A protein surface built from helices poses a mixed problem of recognition. A partner must cover exposed hydrocarbon, and must also compensate any polar or charged group that it shields from water. The site on this target, a DUF1844 domain-containing protein from Alphaproteobacteria, presents both kinds of chemistry along its helices and an adjoining loop. The partner is a 93-residue minibinder that meets it with a β-sheet. All structures and binding outcomes described here come from computation, and none has been measured.

Target sequence: MMGTNTEERLAALEQAHQFQNGQIEALGIALASTVALLREIPPFAAQTLLVKQLEALAMAHSPLPDEHHTRGFHQTLTAIAGNLKADLEEN

Starting binder: MDEIEIIEVTFEVDSELDEEEFEEIAREFLKEFADDEEEQFEIRASYFRTYDGYKTFYVLYRLTNEDDGDFGLFNVMITVDEDNKLYITLFIN

Predicted structure:
């Protein structure tokens, strides 16, 4: 009886951990891409291309089979791309 | 319109790979999709992470046509899972 509740909590923590792990990978990649693009092209062009690249990467199959890692990875890339896209459209 | 093409490949590796070996794999894979005349690859950014049974390598390459100075930017993501199964994702702008 008590073990069942503990098992459910452990599963939820493991899923959250994998989700956060996917977020970390997305952030790392987004940061590296941002730095590289700013070195190569002007800021408006860099932001435009970054949006395209992050949107494409969010549509790619994650190489990791864990669905929560994949969800964290894709959701984070989509959120970053969406914020940058909205910023471009305002100015 | 500029559309981004995604290419994904999976295969197995023998053992532990270090960052230099990931770079070599990325270069060899990217050469399949580059023109022979555009063999000047420059790393512009990289990200390498090892975490609890898997490794992730991400790199952005600049490929420059030395004749006219045009360039392309290519992203390669490589992940190795706990079972030494390697995944490569490439997208071309």
């Amino acid at each position: 009886m008590m073990g069942t509740n503990t098992e459910e909590r452990l599963a939820a923590l493991e899923q959250a951990h994998q989700f956060q792990n996917g977020q970390i990978e997305a952030l790392g990649i987004a940061l590296a891409s941002t730095v590289a693009l700013l070195r190569e092209i002007p800021p408006f062009a860099a932001q435009t291309l970054l949006v395209k690249q992050l949107e494409a990467l969010a549509m790619a199959h994650s190489p990791l089979p864990d669905e929560h890692h994949t969800r964290g990875f894709h959701q984070t890339l989509t959120a970053i791309a969406g914020n940058l896209k909205a910023d471009l459209e305002e100015n | 319109m500029d559309e981004i093409e995604i290419i994904e490949v999976t295969f197995e590796v023998d053992s532990e790979l270090d960052e230099e070996e990931f770079e070599e794999i990325a270069r060899e894979f990217l050469k399949e999709f580059a023109d022979d005349e555009e063999e000047q690859f420059e790393i512009r950014a990289s990200y390498f992470r090892t975490y609890d049974g898997y490794k992730t390598f991400y790199v952005l390459y600049r490929l420059t046509n030395e004749d006219d100075g045009d360039f392309g930017l290519f992203n390669v993501m490589i992940t190795v899972d706990e079972d030494n199964k390697l995944y490569i994702t490439l997208f071309i702008n």

Each candidate is made from, and compared with, the best design so far, called the incumbent.

The first candidate carries E8L/S46D/M77N. Binder Glu8 hydrogen-bonds to the backbone of target His61, Ser46 grazes target Ala32, and Met77 rests on target Leu57. The set is predicted to impair binding. No reliable bound arrangement emerges, so the contacts cannot show which mutation is responsible.

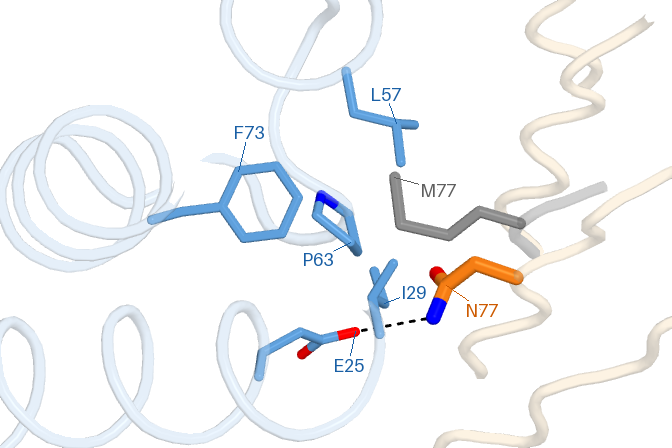
M77N near target Ile29, Leu57 and Phe73, with the old side chain gray, the new one orange and target residues blue. Each close-up shows one of several predicted models, with close polar atoms joined by dashes; some don't hold up in repeat predictions, and the text doesn't count them.

Y58A/L73A/M77I alters the third and fourth strands. Binder Tyr58 lies against target Ile29 and Ala32 and hydrogen-bonds to Ser33, while binder Leu73 and Met77 touch target Glu40 and Leu57, respectively. This candidate comes out behind in the prediction, again without a dependable complex. Cutting large side chains down to alanine may hollow out the interface, though the effects are not separated.

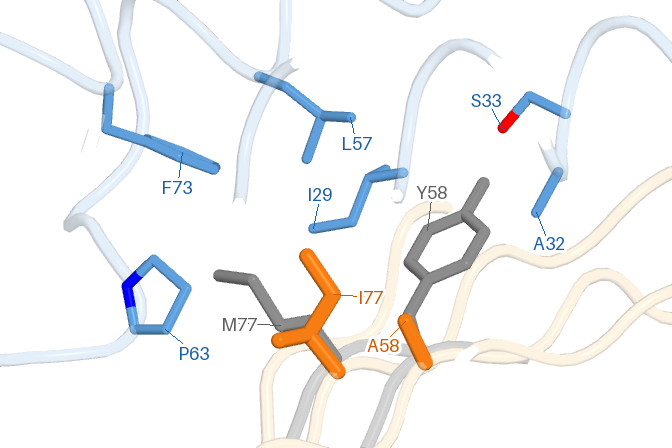
M77I and Y58A near target Ile29, Ala32, Ser33 and Leu57.

T56R replaces a third-strand threonine that touches and hydrogen-bonds to target Glu25. The modelled interaction gets stronger, and the candidate becomes the incumbent. Arginine forms a salt bridge with Glu25 and reaches the target's loop, hydrogen-bonding to Ser62 and lying against Leu64. Its charge and length probably let it engage helix and loop together.

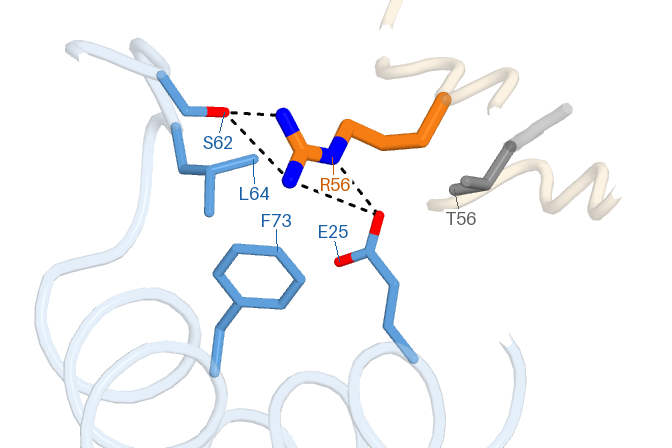
T56R with target Glu25, Ser62, Leu64 and Phe73.

Y58F/T79M removes the hydroxyl from binder Tyr58, which contacts target Ile29 and hydrogen-bonds to Ser33, and replaces binder Thr79, which skims target Ser62 and Pro63. The pair is predicted to diminish binding. Phenylalanine keeps the Ile29 contact but loses the hydrogen bond, while methionine settles against Pro63. The cost may come from leaving Ser33 unattended or from added bulk beside the loop.

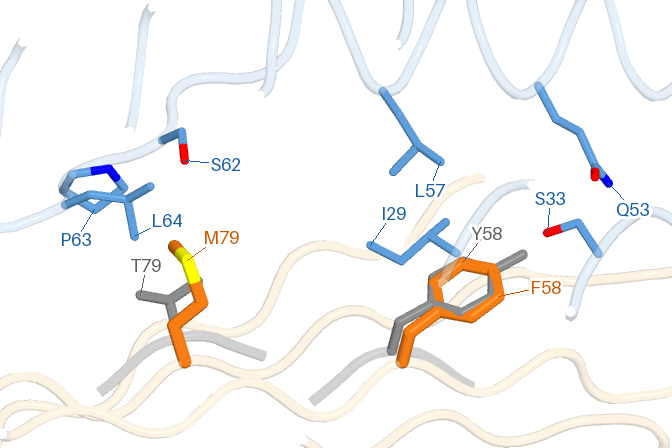
Y58F and T79M with target Ile29, Ser33, Ser62 and Pro63.

In A45S/F91M, the original second-strand alanine touches target Ala32, and the fifth-strand phenylalanine covers target Ala56, Leu57 and Ala60. Predicted binding is about unchanged, so the incumbent stays. Serine hydrogen-bonds to the backbone of Ala32, and methionine retains Ala56 and Leu57 but gives up Ala60. The mutations may each be tolerated, or may offset one another.

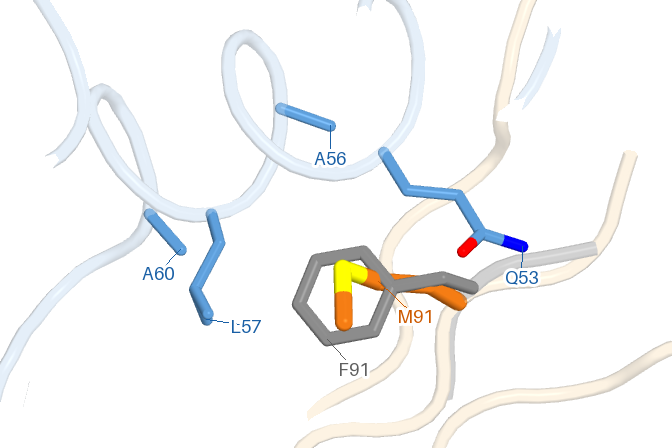
F91M beside target Gln53, Ala56, Leu57 and Ala60.

E8Y exchanges the first-strand glutamate that hydrogen-bonds to the backbone of target His61. The candidate comes out roughly level in the prediction and is not kept. Tyrosine also bonds to that backbone and adds packing against His61, apparently to little effect.

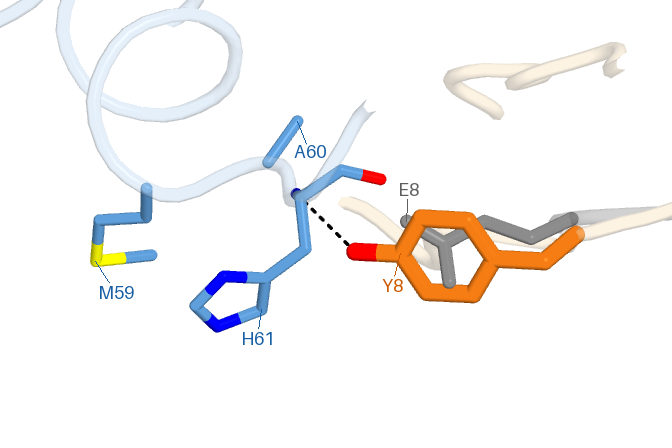
E8Y beside target Met59, Ala60 and His61.

T79Y/F91V enlarges binder Thr79, in slight contact with target Ser62 and Pro63, and shrinks binder Phe91, which lies over target Ala56, Leu57 and Ala60. The modelled interaction gets weaker. Tyrosine gains packing against target Pro63 and Leu64, whereas valine falls short of Ala60. Both candidates that enlarge binder position 79 have fallen behind, which hints that bulk there is unhelpful, but each has a second mutation.

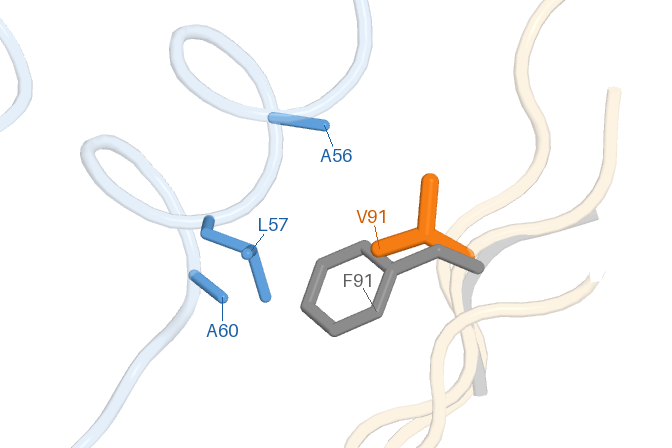
F91V opposite target Ala56, Leu57 and Ala60.

Y58W/F91I replaces the tyrosine that engages target Ile29 and Ser33 and the phenylalanine over target Ala56, Leu57 and Ala60. The combination is predicted to improve binding, and both mutations carry forward. Tryptophan spreads across Ile29, Ala32 and Ser33 of the target without the former hydrogen bond, and isoleucine keeps the phenylalanine's partners. Elsewhere, binder Asp2 gains a salt bridge to target Lys52, and binder Tyr51 and Tyr54 gain hydrogen bonds to target Glu25 and Gln18. The bond to Ser33 thus seems dispensable, perhaps because a broader ring covers the patch, although neither mutation can be credited alone.

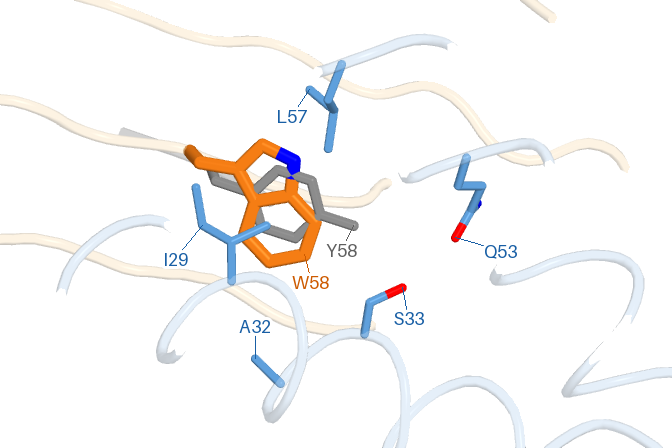
Y58W with target Ile29, Ala32, Ser33, Gln53 and Leu57.

I4L/R56M changes a loop isoleucine that touches target Ala56, together with the arginine linking target Glu25, Ser62 and Leu64. The candidate comes out behind in the prediction. Leucine adds contact with target Lys52 and Gln53, and methionine lies against target Glu25, Ile29 and Pro63, but the arginine's salt bridge and hydrogen bond disappear. Given the earlier result for T56R, the likely explanation is that nonpolar length cannot replace those polar links.

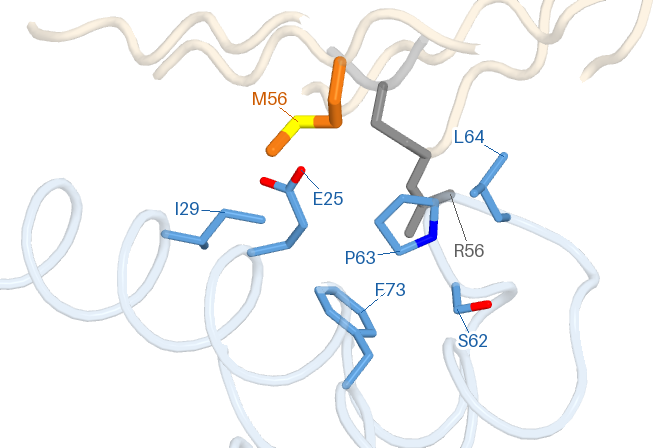
R56M among target Glu25, Ile29, Ser62, Pro63 and Leu64.

L73F acts on a fourth-strand leucine that only brushes target Leu37, Leu49 and Gln53. The mutation is predicted to boost binding and joins the incumbent. The ring makes firm contact with target Leu37, Glu40 and Leu49, probably filling a largely hydrophobic space that the smaller side chain leaves open.

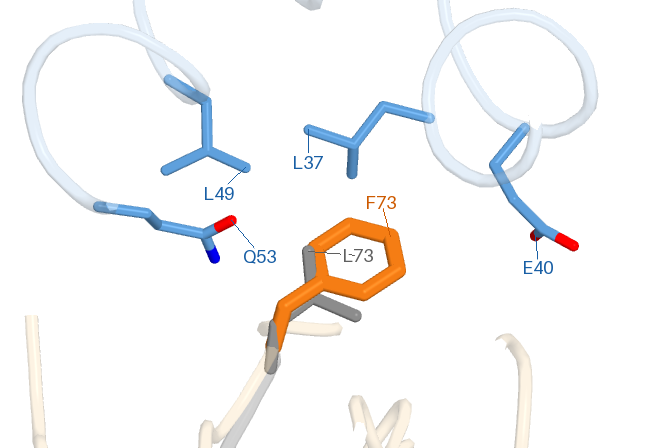
L73F with target Leu37, Glu40, Leu49 and Gln53.

Nearby, L60H/F71L replaces a leucine in marginal contact with target Ala36, Leu37 and Gln53, and a phenylalanine resting on target Ile41. The modelled interaction weakens. Histidine fits against Ala36 and Leu37, but binder Leu71 finds no lasting partner. Uncovering Ile41 and placing a polar ring on hydrocarbon are both plausible costs.

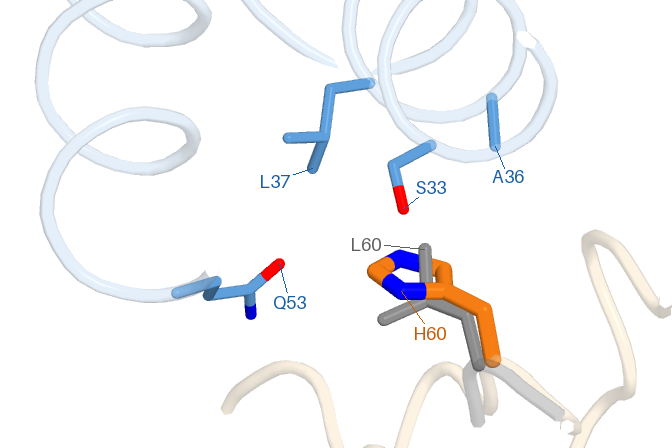
L60H near target Ser33, Ala36, Leu37 and Gln53.

In E23A/D52Q/R62K, binder Glu23, in a helix, and Asp52, in a loop, have no persistent target contact, while binder Arg62 forms a salt bridge with target Glu40. This candidate comes out ahead in the prediction, and all three mutations are retained. Lysine keeps the salt bridge and also packs against Glu40, and the other two positions remain uninvolved. Binder Glu8 regains its bond to the backbone of target His61, and binder Asn75 gains one to target Gln53. A closer fit of lysine or the removal of negative charge could contribute, but their shares are unknown.

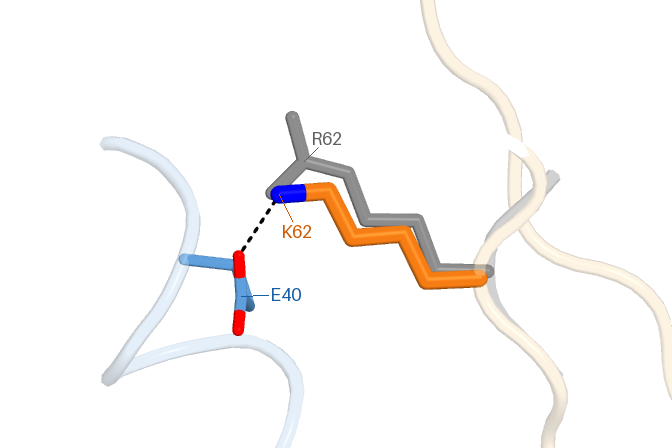
R62K beside target Glu40.

Y51S trims a second-strand tyrosine that lies against target Asn21 and His69 and hydrogen-bonds to Glu25. The mutation is predicted to impair binding. Serine scarcely reaches Asn21, and neighbouring binder Tyr54 loses its hold on target Gln18 and Pro65. The ring appears both to contact the target and to support this end of the interface.

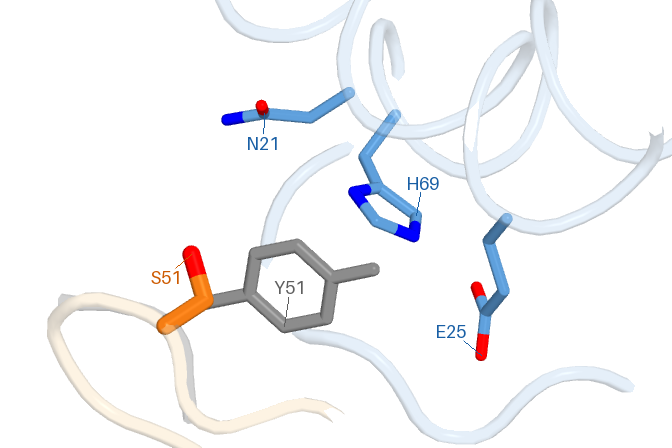
Y51S with target Asn21, Glu25 and His69.

I92V shortens a fifth-strand isoleucine that has no regular contact with the target. The modelled interaction is essentially unchanged, and the incumbent stands. Valine makes no such contact either, as expected if strand alternation points this side chain away from the face used by binder Ile91.

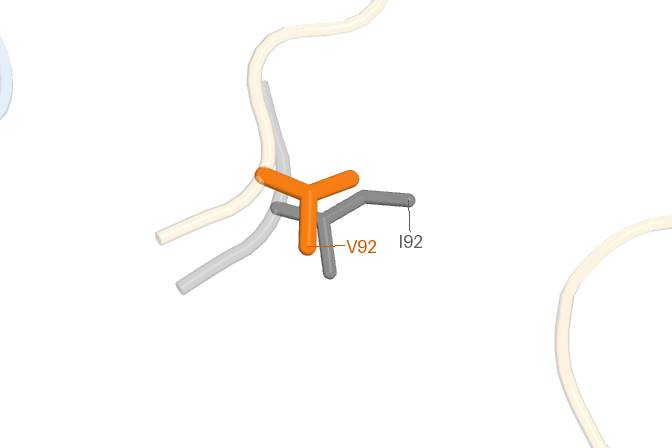
I92V, with no target residue close enough to be drawn.

Y51S/N75Q combines removal of the tyrosine that contacts target Asn21, Glu25 and His69 with lengthening of the asparagine bonded to target Gln53. Together they are predicted to diminish binding. Glutamine packs against Gln53 and bonds to its backbone, but serine makes only glancing contact, and binder Tyr54 loses its hydrogen bonds to target Gln18 and His69. Since Y51S also falls behind alone, it is the likely cause, and N75Q does not rescue it.

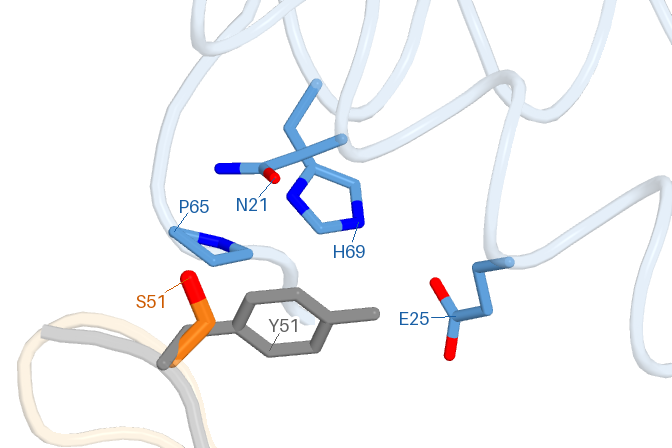
Y51S with target Asn21, Glu25, Pro65 and His69.

Y47N replaces another second-strand tyrosine, this one lying across target Glu25, Gly28 and Ile29. Predicted binding stays about the same, and the mutation is not adopted. Asparagine hardly touches Glu25 and Ile29, and binder Tyr51 loses its hydrogen bond to target Glu25. The contacts do not explain why these losses cost so little.

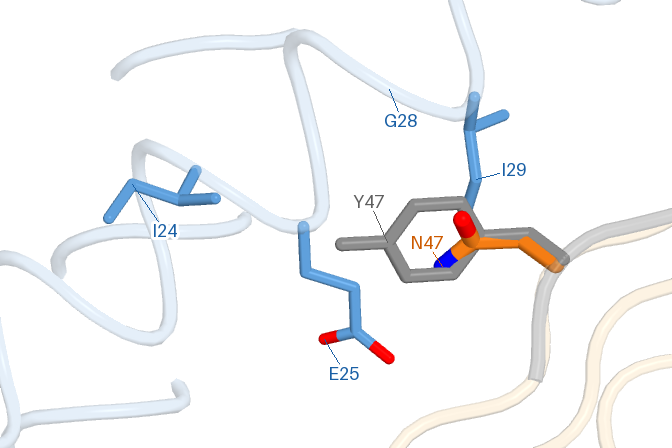
Y47N over target Ile24, Glu25, Gly28 and Ile29.

A45F puts a ring in place of the alanine that touches target Ala32. The candidate comes out far behind in the prediction. Phenylalanine contacts target Ala32, Val35 and Ala36, but binder Arg44, Tyr47 and Trp58 lose their packing against target Glu40, Ile29 and Ser33, respectively. Sheet and helix probably approach closely here, leaving room for alanine or serine, while a ring wedges them apart.

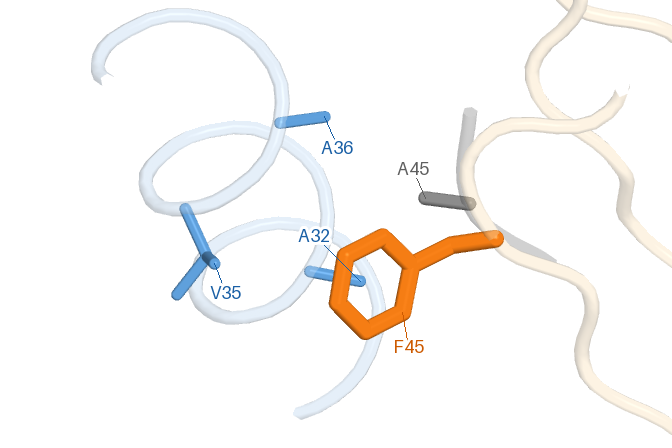
A45F against target Ala32, Val35 and Ala36.

The best design overall carries E23A/D52Q/T56R/Y58W/R62K/L73F/F91I. It is predicted to bind far better than the starting design, and its interface is modelled with confidence.

Final binder: MDEIEIIEVTFEVDSELDEEEFAEIAREFLKEFADDEEEQFEIRASYFRTYQGYKRFWVLYKLTNEDDGDFGFFNVMITVDEDNKLYITLIIN

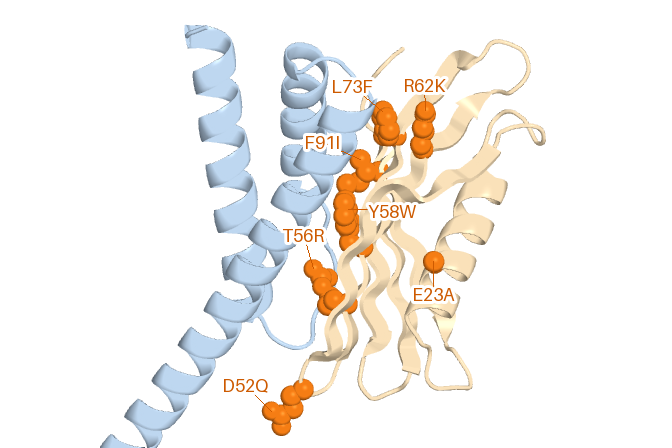
The final complex, with the target pale blue, the binder pale orange and side chains that differ from the start shown as orange spheres.

For this target, the predictions favor a hydrophobic centre flanked by positive charges. Binder position 56 is best served by arginine, which pairs with target Glu25 and reaches the loop, while lysine at binder position 62 pairs with target Glu40. Between them, the favored design sets phenylalanine at 73 against target Leu37 and Leu49, tryptophan at 58 over target Ile29, Ala32 and Ser33, and isoleucine at 91 on target Ala56 and Leu57. At the margins, it keeps tyrosine at 51 against target Asn21 and His69, and phenylalanine at 71 on target Ile41. The evidence is clearest for binder Arg56, Phe73 and Tyr51, each tested by a single mutation, whereas binder positions 8, 47 and 92 each tolerate a substitution.

The predictions argue most strongly against bulk at binder position 45, and also against a small residue at 51. With less certainty, they disfavor a neutral side chain at 56 or a large one at 79. Added size is favored where there seems to be a gap to fill, and disfavored where it displaces the contacts of its neighbours.